The starting design was an 86-residue helical minibinder modelled against an IS1 family transposase from Mesorhizobium sp. Its second and fourth helices lay against a short target helix, while its third helix and the flanking loops reached across to the neighbouring strands. All structures and binding effects described here were computed, and confirming them would take experiments.

Target sequence, possibly a single domain of the protein: MTIPLDLSDADLTFACPYCAHPLVKRGSWFKVVSRYRCEKCQSEVRIGYPDKLKLFDHYKRQNGQRPR

Starting binder sequence: SRKERRKLLLRLLKVIKIIYRKLENGDDEGISKKTIKEFVNLTNEFVLMHFGDKKKFTDEDWYSYNRMERMHYLSDVMSVVKRELQ

Binder residues Phe46, Val47, Tyr73 and Val80 surrounded target Val32, and binder Phe51 rested on target Ser28 and Trp29. Binder Glu60 and Asp61 faced target Arg35 and Arg46, while binder Tyr65, Glu69 and His72 met target Tyr49. Each candidate was made from, and compared with, the parent sequence, meaning the best design up to that point.

The first candidate changed glutamate 69 to glycine and arginine 83 to phenylalanine, and predicted binding was greatly reduced. These fourth-helix residues had touched target Tyr49 and formed a salt bridge with target Asp9, respectively, and the edited binder could not be placed reliably. Glycine can loosen a helix and phenylalanine cannot pair with a charge, so either edit may have contributed.

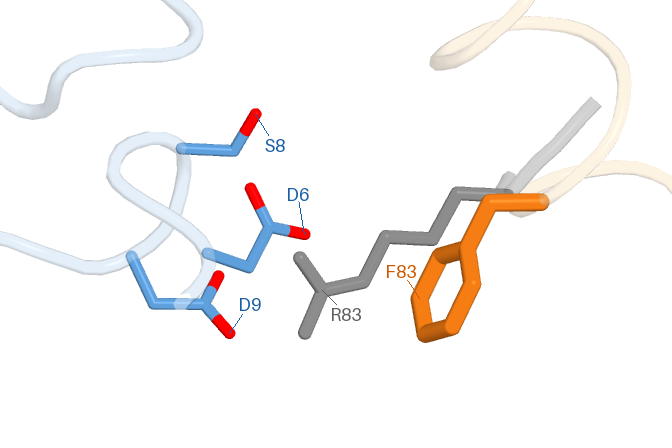
Arginine 83 to phenylalanine, overlaid on the parent pose near target Asp6, Ser8 and Asp9, with the old side chain gray, the new one orange and target residues blue. In every panel, a dashed line is a polar contact in that particular model; some don't hold up in repeat predictions, and the text doesn't count them.

Changing aspartate 61 to alanine produced a large predicted loss. From the third helix, the aspartate had lain against target Ser34 and formed salt bridges with target Arg35 and Arg46. With alanine, no dependable complex emerged, suggesting that a carboxylate between the two arginines was an important anchor.

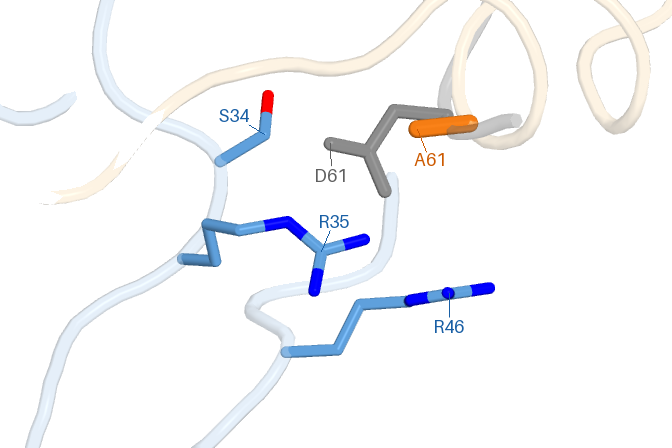
Aspartate 61 to alanine, overlaid on the parent pose beside target Ser34, Arg35 and Arg46.

With phenylalanine 46 changed to isoleucine, the modelled interaction got weaker. The ring had extended from the second helix to target Val32, whereas isoleucine kept no consistent contact. The shorter side chain probably could not span the gap, despite being hydrophobic.

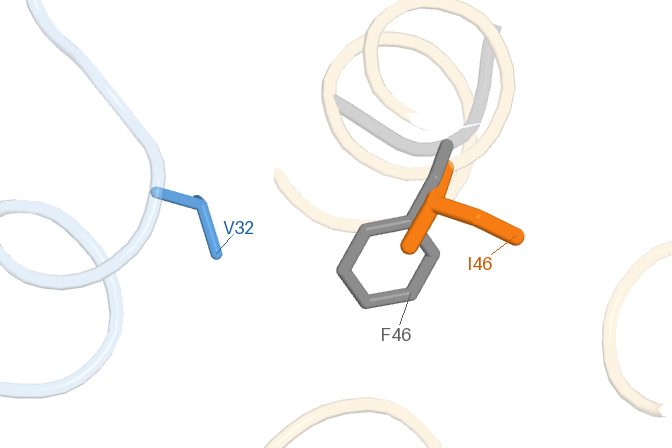
Phenylalanine 46 to isoleucine, shown with target Val32.

The next edit, valine 77 to proline, made the modelled interface deteriorate sharply. Valine had only grazed target Lys31 and Val32, yet the binder's placement became uncertain. Proline lacks the backbone amide hydrogen that a helix needs, so it may have distorted the fourth helix and the contacts along it.

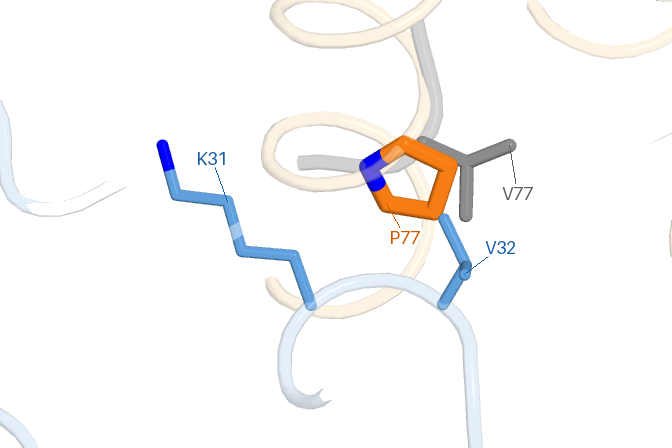
Valine 77 to proline, shown with target Lys31 and Val32.

Aspartate 53 to glycine was paired with glutamate 60 to lysine, and the modelled interaction got much weaker. Binder Asp53 had hydrogen-bonded from a loop to target Trp29, and binder Glu60 had paired with target Arg46. No trustworthy arrangement was found afterwards. The missing hydrogen-bonding group and a positive charge facing arginine were both plausible causes.

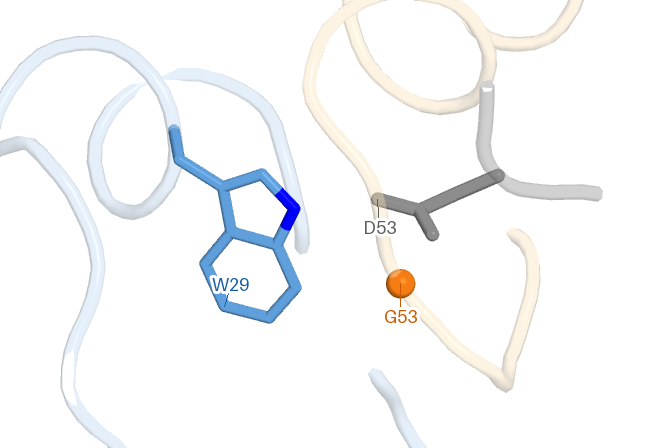
Aspartate 53 to glycine, overlaid on the parent pose beside target Trp29.

A candidate combining aspartate 61 to tyrosine with aspartate 76 to tyrosine showed a large predicted loss. The first aspartate had bridged target Arg35 and Arg46, and the second, on the fourth helix, had touched target Lys31. The new contacts could not be resolved, but exchanging two small acids for bulky neutral rings probably suited this basic surface poorly.

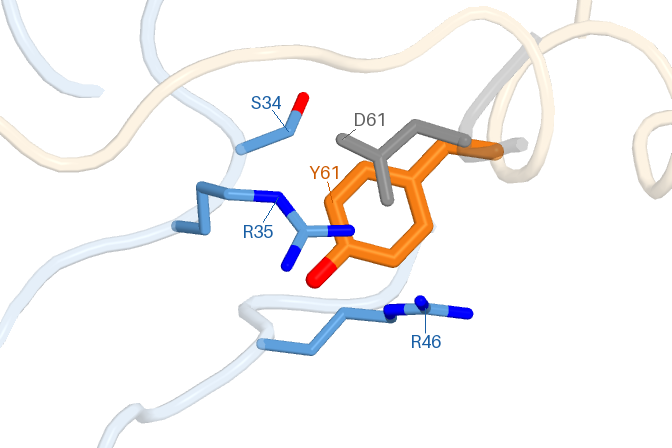
Aspartate 61 to tyrosine, overlaid on the parent pose near target Ser34, Arg35 and Arg46.

Glutamate 69 to leucine, made alone, reduced predicted binding severely. Glutamate had rested against target Tyr49, and although leucine might seem a natural partner for an aromatic ring, the binder no longer docked convincingly. That contact did not explain so large an effect, though the site may have preferred a polar residue.

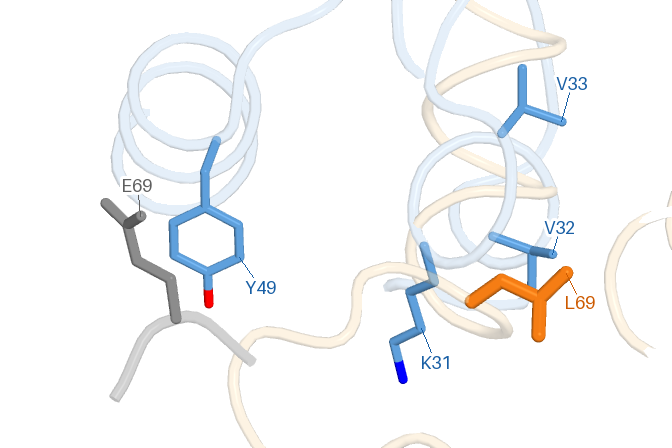
Glutamate 69 to leucine, overlaid on the parent pose with target Lys31, Val32, Val33 and Tyr49.

When valine 47 to glutamine was combined with phenylalanine 57 to tyrosine, the modelled interface deteriorated. Binder position 47 shifted from target Val32 to Val33, and the loop tyrosine settled on target Ser34, which phenylalanine had only brushed. Binder Phe51 gained contact with target Val32, but binder Lys56 lost its hold on target Val33 and its backbone hydrogen bonds to target Ser34 and Arg35. Binder Lys55 also approached the like-charged target Arg37. Disturbing this loop seemed to outweigh the added packing.

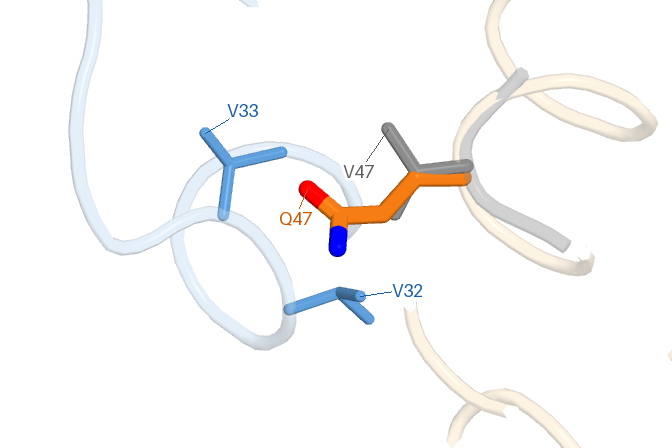
Valine 47 to glutamine, shown with target Val32 and Val33.

Glutamate 60 to arginine together with valine 80 to leucine left the modelled interaction far weaker. The glutamate had paired with target Arg46, and the valine had fitted against target Ser28, Lys31 and Val32. Charge repulsion or crowding by the longer leucine could have been responsible, but the complex was too uncertain to show either.

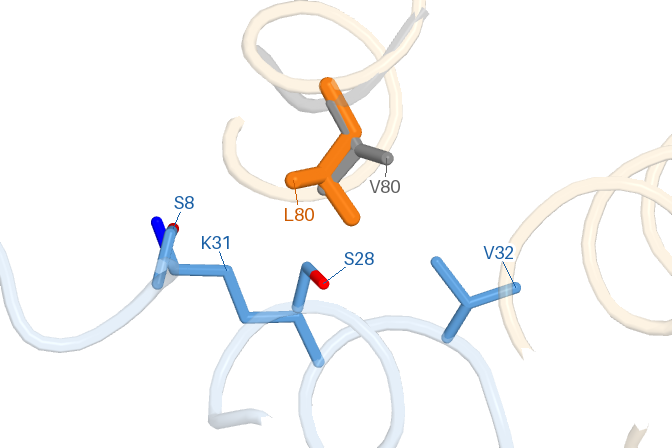
Valine 80 to leucine, overlaid on the parent pose near target Ser8, Ser28, Lys31 and Val32.

Aspartate 61 to tyrosine was then tested by itself, and predicted binding was reduced. The ring lay against target Ser34, Arg35 and Arg46 but could not keep the salt bridges. Binder Thr58 also let go of target Arg35, which gained a backbone hydrogen bond with binder Lys55. The loss was milder than with alanine, perhaps because ring packing partly made up for the missing charge.

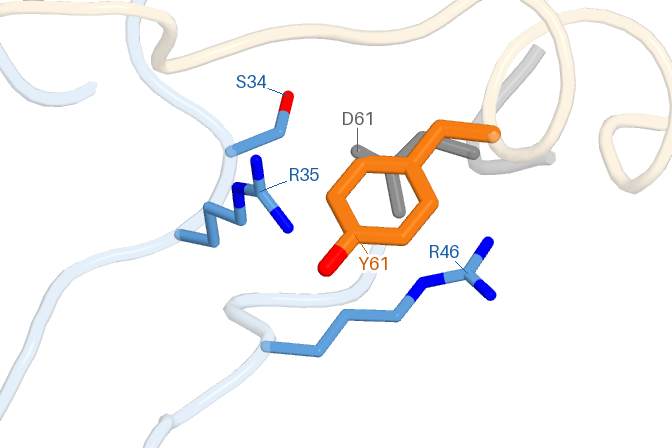
Aspartate 61 to tyrosine, shown with target Ser34, Arg35 and Arg46.

The edits tyrosine 73 to leucine and valine 77 to phenylalanine brought a predicted loss. Tyrosine had both covered target Val32 and hydrogen-bonded to its backbone, whereas leucine merely skimmed target Lys31 and Lys52. Phenylalanine made fuller contact with target Lys31 and Val32 than valine had, and contacts elsewhere were both gained and lost. The extra packing apparently did not replace the tyrosine's double role, although the edits were not separated.

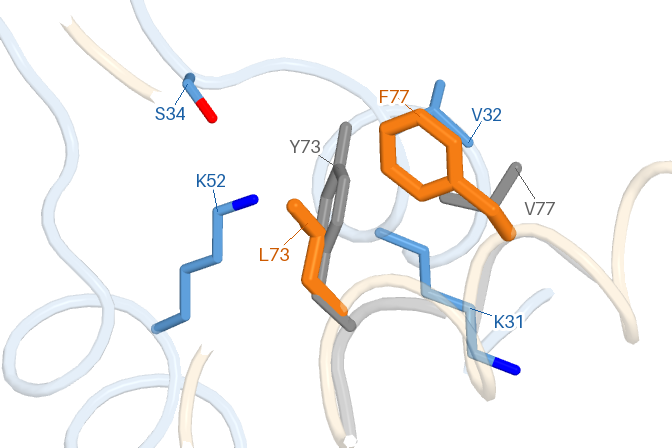
Tyrosine 73 to leucine and valine 77 to phenylalanine, shown with target Lys31, Val32, Ser34 and Lys52.

After lysine 56 was changed to glutamate and glutamate 69 to isoleucine, the modelled interface deteriorated greatly. The lysine had lain on target Val33 with its backbone bonded to target Ser34 and Arg35, and the glutamate had met target Tyr49. No reliable binding geometry remained. Isoleucine echoed the earlier leucine at position 69, so the charge reversal could not be singled out.

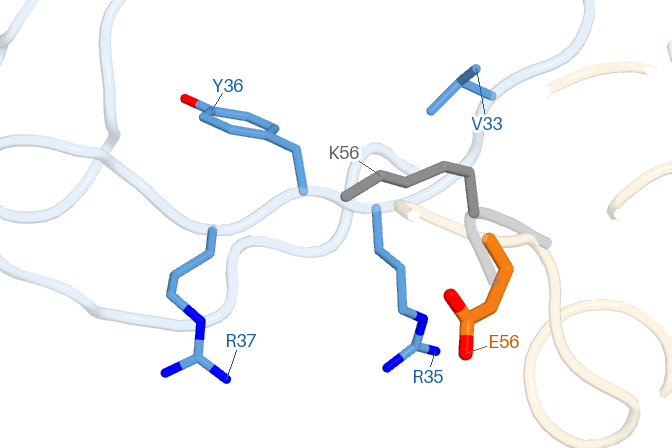
Lysine 56 to glutamate, shown with target Val33, Arg35, Tyr36 and Arg37.

Another candidate carried glutamate 69 to arginine and tyrosine 73 to valine, and its predicted binding was much reduced. The original residues had engaged target Tyr49 and Val32, respectively, and their replacements could not be located with confidence. Valine lacked the tyrosine's reach and hydroxyl, while arginine added bulk and reversed a charge, either of which may have mattered. The starting design was still the parent sequence.

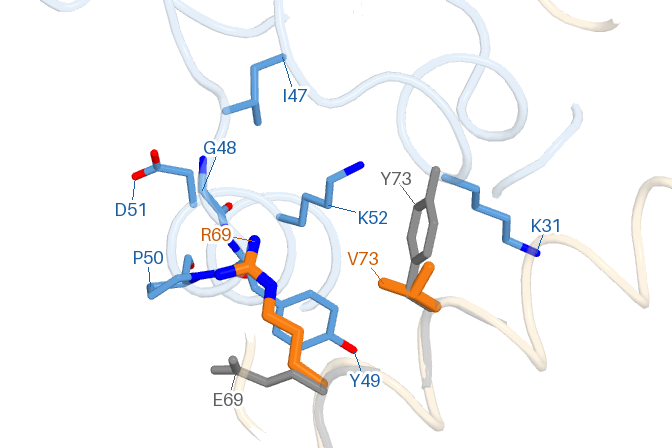
Glutamate 69 to arginine and tyrosine 73 to valine, overlaid on the parent pose near target Lys31, Tyr49 and Lys52.

Threonine 58 to serine was paired with tyrosine 65 to glutamate, and predicted binding was improved. Serine preserved the hydrogen bond to target Arg35, though not threonine's packing there. Loop position 65 exchanged a hydrogen bond to target Ser34 and packing against target Tyr49 for a salt bridge with target Arg46 and a hydrogen bond to the Tyr49 backbone. Binder Phe57 also settled against target Ser34. Another acid beside the arginines was a plausible explanation, but neither edit was tested alone. Both entered the parent sequence.

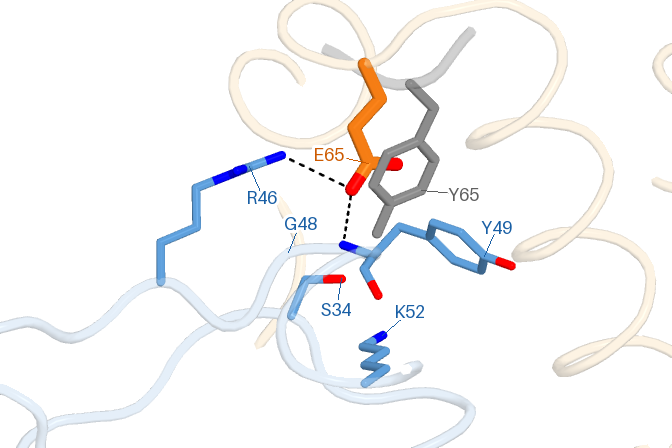
Tyrosine 65 to glutamate, shown with target Ser34, Arg46 and Tyr49.

On that background, glutamate 69 to serine made the modelled interaction stronger. Serine still touched target Tyr49, and binder Tyr73 and Asp76 now met that residue too, with Asp76 adding a hydrogen bond. A small polar side chain may have let the ring nestle closer to the fourth helix, although the other replacements at this position had been tested in a different parent sequence. The edit was carried forward.

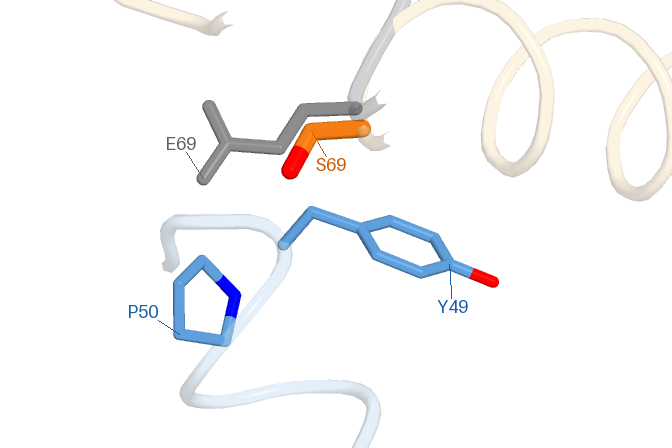
Glutamate 69 to serine, shown with target Tyr49 and Pro50.

Changing glutamate 60 to isoleucine and arginine 83 to leucine gave a large predicted loss. In the parent sequence, the glutamate now paired with target Arg35, and the arginine with target Asp6 and Asp9. Hydrophobic replacements could form none of these salt bridges, which probably explained why the binder found no well-defined position.

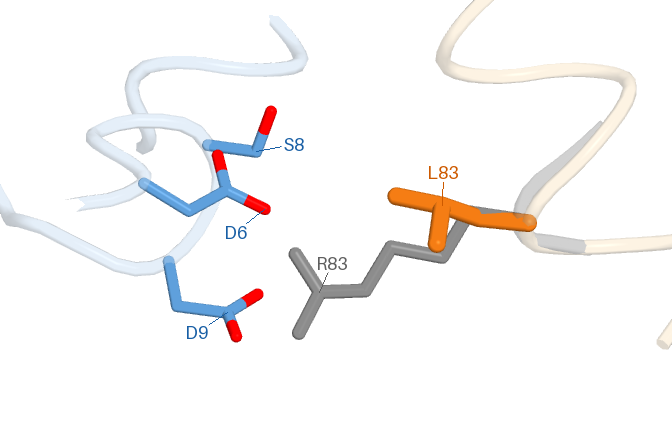
Arginine 83 to leucine, overlaid on the parent pose near target Asp6, Ser8 and Asp9.

With glycine 30 changed to serine and threonine 43 to valine, the modelled interface improved. Loop position 30 made no lasting target contact in either form, and position 43, on the second helix, only brushed target Val32 before and after. The contacts therefore did not explain the gain, though valine may have better suited its hydrophobic surroundings. Both edits were kept.

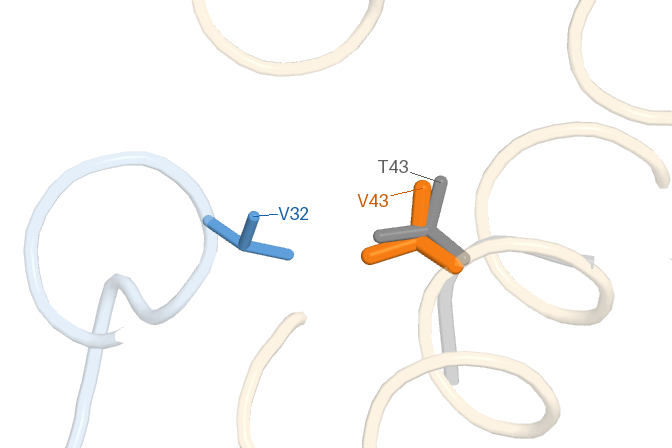
Threonine 43 to valine, shown with target Val32.

Lysine 55 to proline, together with lysine 56 to valine, made the modelled interaction much weaker. Proline lost a glancing contact with target Arg35. Valine leaned on that arginine but gave up the packing against target Val33 and the backbone hydrogen bonds to target Ser34 and Arg35. Binder Ser58 and Glu60 also lost their bonds to Arg35. Two conformationally restricted residues may have reshaped the loop, and gains elsewhere, including a salt bridge from binder Asp53 to target Lys25, did not compensate.

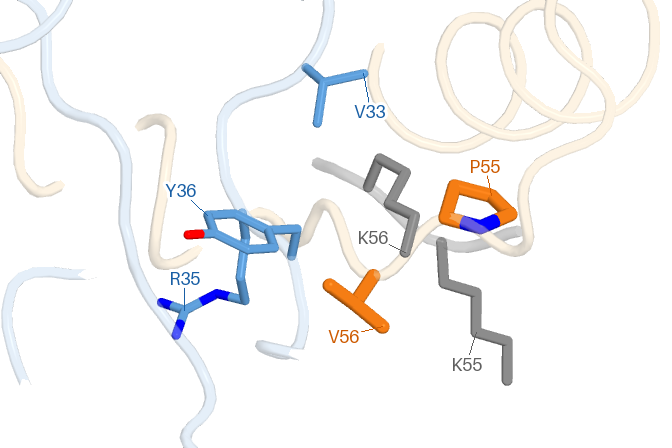
Lysine 55 to proline and lysine 56 to valine, shown with target Val33, Arg35 and Tyr36.

The best design overall carried glycine 30 to serine, threonine 43 to valine, threonine 58 to serine, tyrosine 65 to glutamate and glutamate 69 to serine. Its predicted binding was greatly improved over the starting design, and its interface was modelled with confidence.

Final binder sequence: SRKERRKLLLRLLKVIKIIYRKLENGDDESISKKTIKEFVNLVNEFVLMHFGDKKKFSDEDWYSENRMSRMHYLSDVMSVVKRELQ

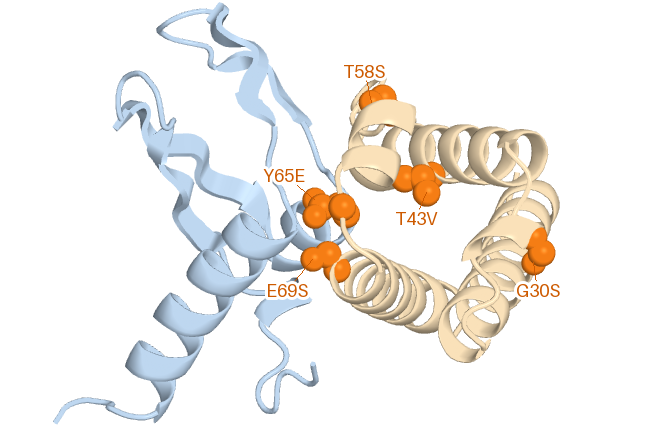
The whole final complex, with the target pale blue, the binder pale orange and side chains that differ from the start as orange spheres.

Taken together, the predictions favored a binder that enclosed target Val32 with hydrophobic side chains: aromatic residues at positions 46 and 73, the latter able to hydrogen-bond to the target backbone, and valines at 77 and 80. They favored acids at binder positions 60, 61 and 65 facing target Arg35 and Arg46, with the most direct evidence for Asp61. Beside target Tyr49, they preferred a small polar serine at binder position 69, supported by Tyr73 and Asp76. The best design also kept binder Arg83 opposite target Asp6 and Asp9, and the backbone of binder Lys56 paired with target Ser34 and Arg35, although neither position was edited alone. The predictions disfavored removing or reversing the paired charges, placing a bulky hydrophobic residue at position 69, putting proline in the fourth helix, and disturbing the loop around position 56.